# Mutating an antibody Fv against a Paenibacillus helix-turn-helix protein

The target was a helix-turn-helix protein from Paenibacillus: MSFGEYIRSLRTGKGFSQVEVAEMANVTTPYLSKIEKDRVPPPSEDVLIRLALALSEDTHRMIVRAGKIPSDFQDVILQDEEAFKYLKKKCRAKITANGG

The starting antibody Fv: VH: QVQLVESGGGVVRPGRSLRLSCAASGFTFSDYSMNWVRQAPGKGLEWVAYIFSSSGRAYYRDSVKGRFTISRDDSKNTLYLQMNSLRTEDTAVYYCARLIKIQLSDGSNYVIIDVWGLGTTVTVSS VL: DIVMTQSPLSLSVTPGEPASISCRSSQSLILRRISLLVDWYLQKPGHSPQLLIYLVSKRASGVPDRFSGSGSGTEYTLKISRVEAEDVGVYYCMQKINIPFTFGQGTKLEIK

Predicted complex (target, then binder):
């Protein structure tokens, strides 16, 4: 599922029109349409957060689904050695579990 | 020239109902999403409800969900608030307010509440 | 709900002197890094609220340039460089990034 398909699925699953979501997220309707059709790159973190709020989706999940790392996650990874090591451990375990 | 005039306020006992109206003039009413905002005596502003221009979909603050219904009649340029099961804490001046869209030169499109009505007073007391 | 907290709740200012009002949002890890799209309203005595500043820093039509707004993340400020008698009233900040839209509790400005 592409990012655009993910956004469209969230919107249509709640019965919202593009016009309604665009108004609540403070973006233009044509821009939201382009996002849903994968005609533009996933938007900036600011726009992702506004879309998440408008669609009642977890903000971190939406940013990750856009192929990005939330800025506060990035700060934690940079500043907390235990968090960094934990993520590395999980990445190794995932590679091992999937055969490599 | 843009004008919003509320009516329908009054004094009622708890548990009763009132219907507020907001007559709009000086703009194409059907193009604009609308809000109700209230202000209890001596208190601050509190957003109550929102209705889209396009769909008529509505949002409410939690304390009024199930009791209040925002609606609009675009043919009459009128916004409504049906208030059922009124409580003493609903006592306030009620303002209708217009939501406009501001398009910036970078193509972004922000919403703001730009015009407020004169207000109508609702008093809920025994 | 995003709670907006204004400080101070009351100001008494000598005409010609500056005034500053702050508006702070309830904390969220991710909201600290974005704009909450804060608007400011002035309610003069006996009147409906009127838009003063929109989108954090933009003056509404007819608003004198002695009014300015700034901020990002969880903290926003309205400044009046030289208070005049006509500035008396209650000032409200409002966030509109999420429903329900929420206002600060208001700051009453009076002339000494």
């Amino acid at each position: 599922m592409s990012f655009g398909e993910y956004i469209r699925s969230l919107r249509t699953g709640k019965g919202f029109s593009q016009v309604e979501v665009a108004e609540m997220a403070n973006v233009t309707t044509p821009y939201l349409s382009k996002i849903e059709k994968d005609r533009v790159p996933p938007p900036s973190e600011d726009v992702l957060i506004r879309l998440a709020l408008a669609l009642s989706e977890d903000t971190h999940r939406m940013i990750v689904r856009a192929g990005k790392i939330p800025s506060d996650f990035q700060d934690v990874i940079l500043q907390d050695e235990e968090a960094f090591k934990y993520l590395k451990k999980k990445c190794r375990a995932k590679i091992t579990a999937n055969g490599g | 020239q843009v004008q919003l005039v509320e009516s329908g306020g009054g004094v009622v006992r708890p548990g009763r109902s009132l219907r507020l109206s907001c007559a709009a003039s000086g703009f194409t009413f059907s193009d604009y999403s609308m809000n109700w905002v209230r202000q209890a005596p001596g208190k601050g502003l509190e957003w109550v409800a929102y209705i889209f221009s396009s769909s008529g979909r509505a949002y409410y603050r939690d304390s009024v969900k199930g009791r209040f219904t925002i609606s609009r009649d675009d043919s009459k340029n009128t916004l409504y608030l049906q208030m059922n099961s009124l409580r003493t804490e609903d006592t306030a001046v009620y303002y209708c307010a217009r939501l406009i869209k501001i398009q910036l030169s970078d193509g972004s499109n922000y919403v703001i509440i730009d015009v407020w009505g004169l207000g109508t007073t609702v008093t809920v007391s025994s | 709900d995003i709670v907006m907290t204004q400080s101070p709740l009351s100001l008494s200012v000598t005409p010609g002197e500056p005034a500053s009002i702050s508006c702070r949002s309830s904390q969220s890890l991710i909201l600290r890094r974005i704009s909450l799209l804060v608007d400011w309203y002035l309610q003069k005595p006996g009147h409906s609220p009127q838009l003063l500043i929109y989108l954090v820093s933009k003056r509404a039509s007819g608003v004198p340039d002695r009014f300015s707004g700034s901020g990002s993340g969880t903290e926003y400020t309205l400044k009046i460089s030289r208070v005049e008698a006509e500035d008396v009233g209650v000032y409200y900040c409002m966030q509109k990034i999420n429903i329900p839209f929420t206002f600060g509790q208001g700051t009453k400005l009076e002339i000494k």

Every structure and binding effect described here was predicted by computation, and none was measured.

## The heavy-chain loops and their light-chain neighbours

The first step was H:N109->L, in CDR-H3, where the asparagine lay against target V27 and T28. (H: and L: mark the heavy and light chains, each numbered sequentially; target residues have no prefix.) The variant ranked lower than the start and was dropped. Leucine made a backbone hydrogen bond with N26, but H:V111 lost its own bond to N26, and H:K101 lost its salt bridge to E23. The bulkier side chain probably shifted the loop.

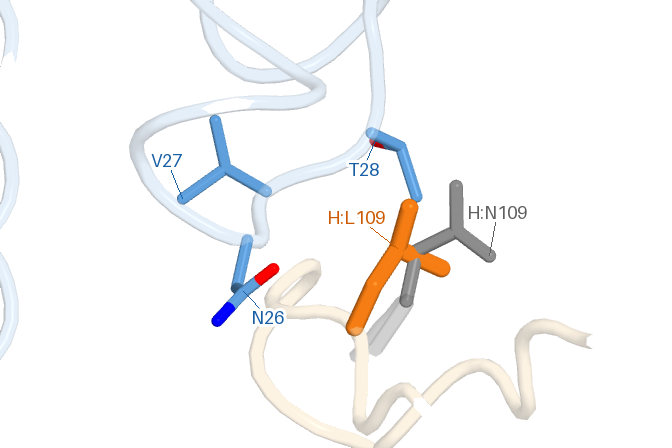
H:N109->L beside N26, V27 and T28, with the old side chain gray, the new one orange and target residues blue. Dashes in these pictures mark polar contacts in a single prediction; the discussion ignores those that don't recur across predictions.

Next came H:Y50->F/H:V111->L/L:I99->L. The tyrosine had hydrogen-bonded to E23, the valine had touched E23 and bonded to N26, and both tyrosine and isoleucine had met M24. Predicted binding was greatly reduced. No reliable pose emerged. Losing the hydroxyl that served E23 was one possible cause, though any of the three mutations could have contributed.

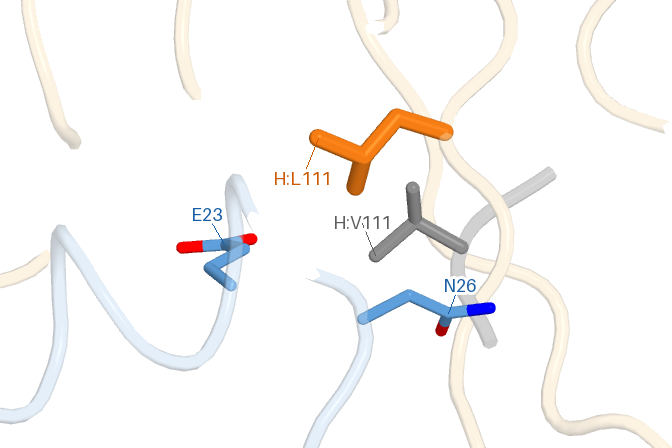
H:V111->L with target E23 and N26.

Again from the start, H:Y50->R/L:N98->S replaced that same tyrosine and a CDR-L3 asparagine resting on L53. The pair scored far below the starting design. Serine still reached L53, and arginine formed a salt bridge with E23, but it left M24, and H:S33 lost its hydrogen bond to E23. A complementary charge apparently could not make up for disturbing the network around that glutamate.

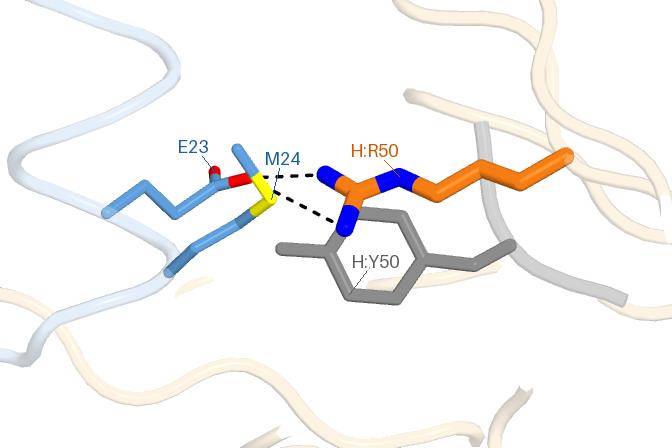
H:Y50->R with target E23 and M24.

What about H:F52->G/H:S54->F/L:L37->H? In CDR-H2, the phenylalanine had covered E20, E23 and M24, while the serine only grazed V19 and E20. The light-chain leucine had touched N26. Predicted affinity fell sharply, and the complex could not be placed with confidence. A ring two positions along may have been no substitute for the one removed, although this step did not isolate that effect.

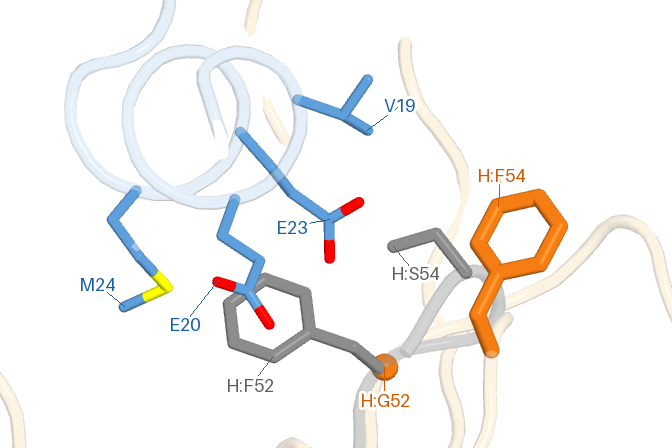
H:F52->G/H:S54->F laid onto the earlier pose, near target V19, E20, E23 and M24.

H:F52->Y/L:I30->S added a hydroxyl to that ring and shortened a CDR-L1 isoleucine that sat against I49 and H60. This design ranked far lower, with no dependable structure. Burying the hydroxyl or giving up the isoleucine's nonpolar surface might have been responsible.

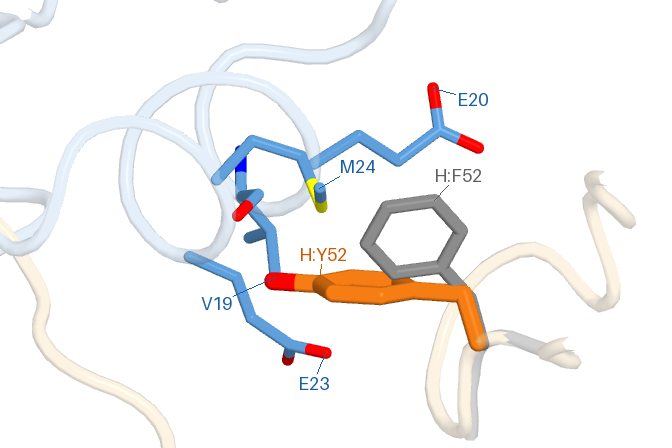
H:F52->Y laid onto the earlier pose, near target V19, E20, E23 and M24.

In H:Y110->F/L:R33->Q, the original tyrosine had leaned on N26, and the arginine had touched S71 and paired with D75. The result was far inferior by the score, and its pose was uncertain. Removing a positive charge near acidic target residues was a plausible cause, but was not tested alone.

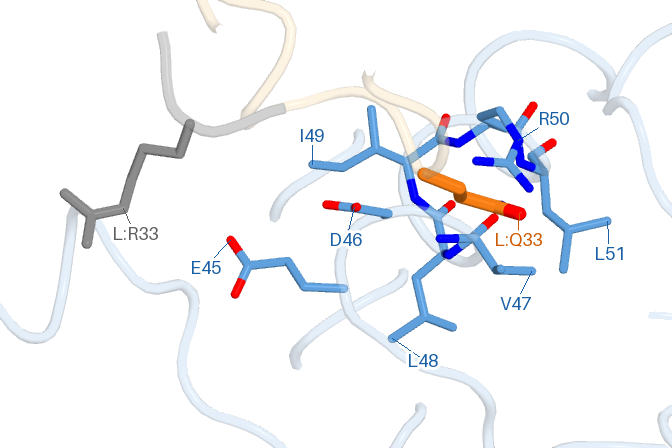
L:R33->Q laid onto the earlier pose, with the target stretch from E45 to L51.

Then came a single mutation, H:F52->L, at the ring spanning E20, E23 and M24. It scored far below the start. There was no trustworthy pose to inspect, but here the loss belonged to one position. Leucine is also hydrophobic, so the broad, flat shape of phenylalanine probably mattered against this helix.

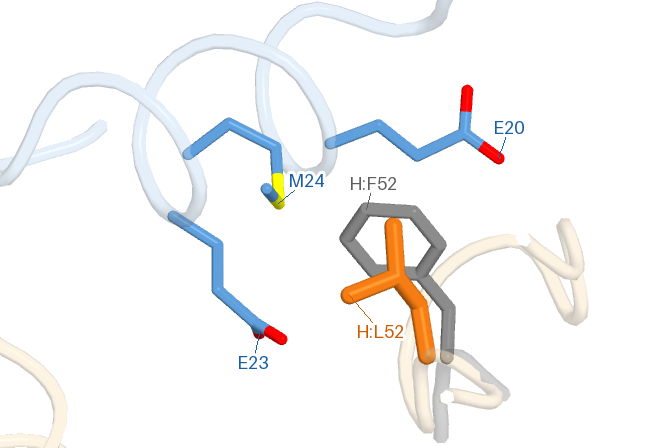
H:F52->L laid onto the earlier pose, near target E20, E23 and M24.

The following step was H:R57->E/H:Y59->W/L:L29->F. The arginine had bonded to the G15 backbone, touched F16 and formed a salt bridge with E20. The tyrosine had met M24, and the leucine D72. Predicted binding was severely reduced, leaving the geometry unresolved. Glutamate beside E20 would be expected to repel it, and the two enlarged side chains may have added crowding.

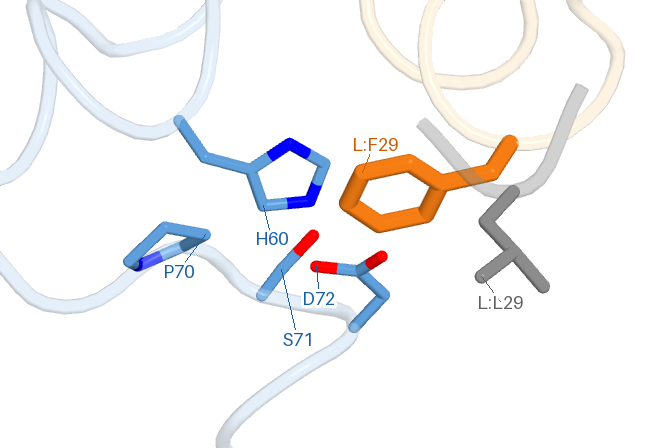
L:L29->F with target H60, P70, S71 and D72.

H:S54->R/L:K96->T changed two residues at the fringe, the serine just reaching V19 and E20 and the lysine just reaching N26. The variant ranked far lower and gave no convincing pose. Such faint contacts did not explain the loss. The start remained the best design so far.

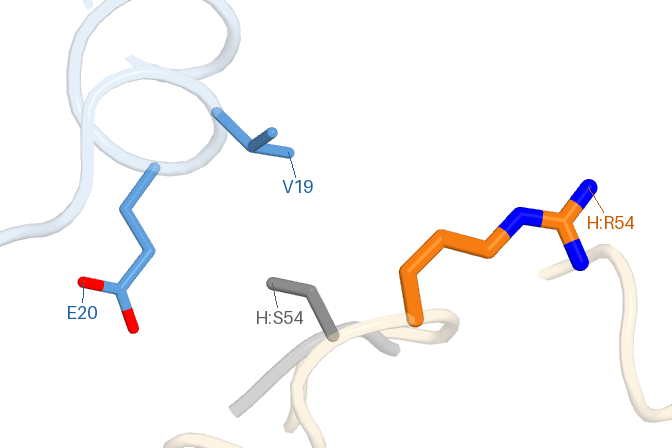
H:S54->R with target V19 and E20.

## CDR-H3 and CDR-L1, around N26, I49 and R50

H:N109->A returned to the asparagine lying on V27 and T28. Predicted affinity rose, and this became the best design so far. Alanine kept both contacts and made a backbone-to-backbone hydrogen bond with N26. Leucine had made that bond too, but alanine spared the neighbouring interactions, suggesting that a small side chain let the loop settle without strain. Farther away, L:I30 gained contacts with I63 and D72, and L:R33 bonded to S71.

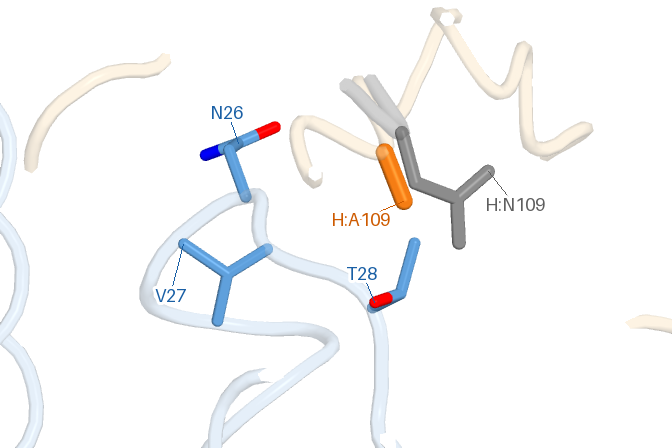
H:N109->A with target N26, V27 and T28.

On that background came H:S108->N/L:I30->P. The serine had only brushed N26, V27, T28 and R50, whereas the isoleucine lay among I49, H60, I63, P70 and D72. The pair scored above the alanine design, and both mutations were kept. Asparagine hydrogen-bonded to R50, and proline sat against I49, T59 and H60. The amide's longer reach, a stiffer CDR-L1, or both could have helped.

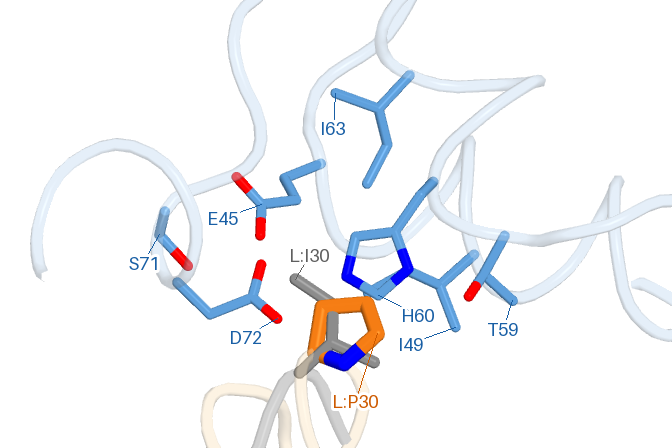
L:I30->P among target residues including I49, T59, H60, I63 and D72.

H:V111->N/L:P30->E/L:P100->V then replaced the valine at E23 and N26, the new proline at I49, T59 and H60, and a proline with no consistent target contact. Predicted binding was essentially unchanged, so none was carried forward. Asparagine hydrogen-bonded to E23, while glutamate retained only T59. L:R33 gained a salt bridge to E45, but L:L29 and L:L31 each lost a contact. Gains and losses may have cancelled.

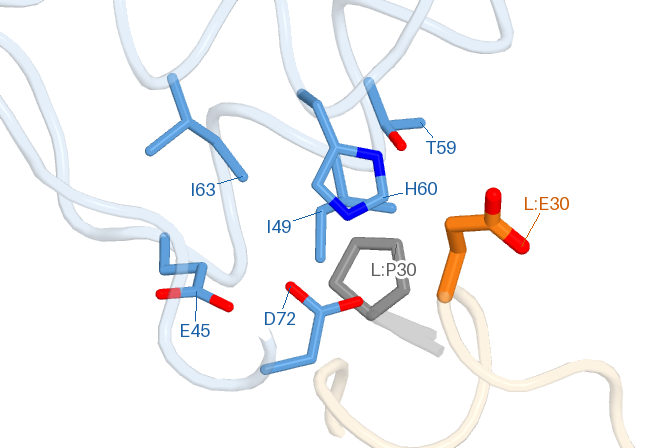
L:P30->E among target residues including E45, I49, T59 and H60.

H:N108->D put a charge on the residue that hydrogen-bonded to R50. It ranked about level with the best design so far, and asparagine stayed. Aspartate formed a salt bridge with R50, while H:Y110 slipped off N26 and H:V111 off E23. Those losses, or the cost of stripping water from a charge, perhaps offset the attraction.

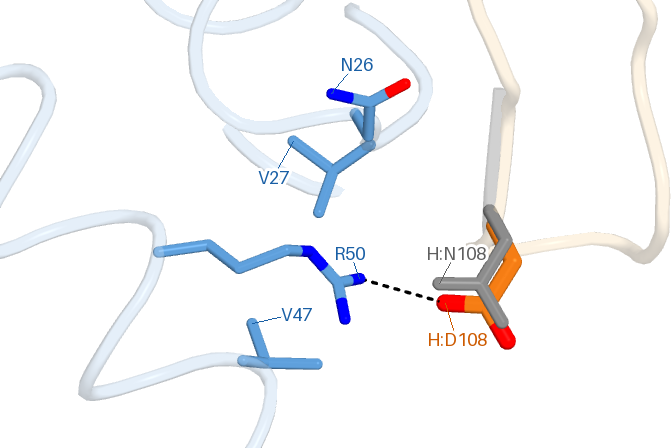
H:N108->D with target N26, V27, V47 and R50.

With H:L104->M, the original leucine had scarcely reached T28. Predicted affinity held roughly steady, and the mutation was not kept. Methionine made equally little contact, so the target probably had little way to distinguish them.

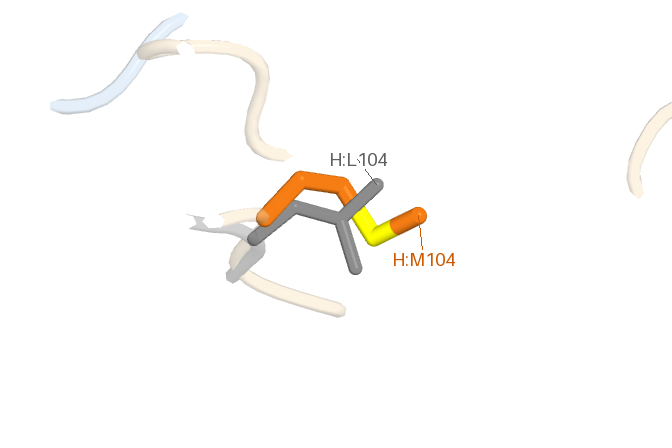
H:L104->M, with no target residue close enough to be drawn.

H:Y110->F/L:L31->N/L:I34->V altered the tyrosine on N26, a leucine against I49, L53 and T59, and an isoleucine against D46 and I49. This combination was superior by the score and was retained. Phenylalanine and valine preserved their predecessors' contacts, while asparagine hydrogen-bonded to E45 and S71 as L:R33 let go of S71. L:L29 moved from D72 to I49, and L:P30 gained I63 and a backbone hydrogen bond with D72. A reseated CDR-L1 seemed the likeliest explanation, although no mutation could claim it alone. H:Y110->F was tolerated here, which cast more suspicion on its earlier partner, L:R33->Q.

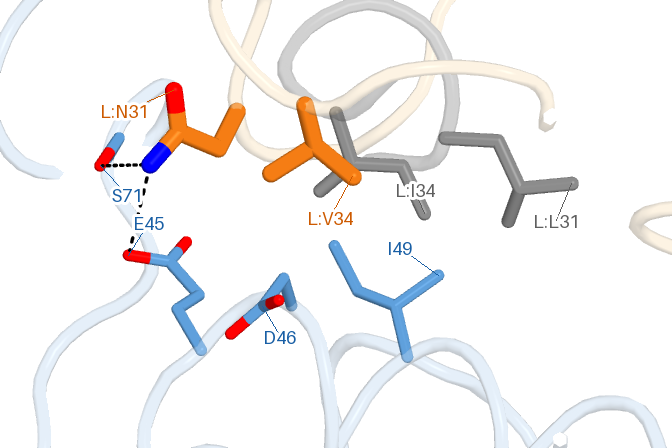
L:L31->N/L:I34->V near target E45, D46, I49 and S71, with the old binder laid onto the new pose.

## The whole interface

That step gave the best design overall, which ranked far higher than the start and had a confidently predicted interface. It carried H:S108->N/H:N109->A/H:Y110->F/L:I30->P/L:L31->N/L:I34->V.

Its sequence was: VH: QVQLVESGGGVVRPGRSLRLSCAASGFTFSDYSMNWVRQAPGKGLEWVAYIFSSSGRAYYRDSVKGRFTISRDDSKNTLYLQMNSLRTEDTAVYYCARLIKIQLSDGNAFVIIDVWGLGTTVTVSS VL: DIVMTQSPLSLSVTPGEPASISCRSSQSLPNRRVSLLVDWYLQKPGHSPQLLIYLVSKRASGVPDRFSGSGSGTEYTLKISRVEAEDVGVYYCMQKINIPFTFGQGTKLEIK

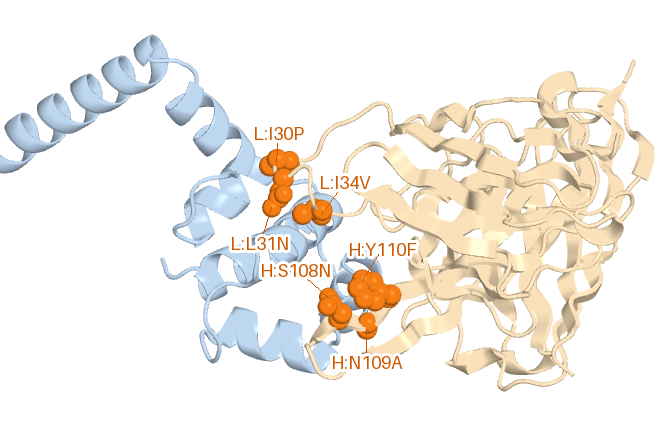
The final complex, with the target pale blue, the binder pale orange and side chains that differ from the start as orange spheres.

So what did this target want? At E20, E23 and M24, the predictions favored the original arrangement: phenylalanine at H:52, hydroxyls at H:33, H:50 and H:55, and positive charges at H:57 and H:101. Along N26 to T28, they favored backbone hydrogen bonds and a small residue at H:109, with asparagine or aspartate at H:108 reaching R50. In CDR-L1, they favored nonpolar contact with I49 from L:L29, L:P30 and L:V34, alongside a polar L:N31 bridging E45 and S71.

The clearest things to avoid were leucine at H:52 and at H:109, each of which reduced predicted binding alone. Replacing H:Y50, enlarging H:S54, reversing the charge of H:R57 and neutralizing L:R33 also looked unfavorable, though that evidence came only from combined mutations.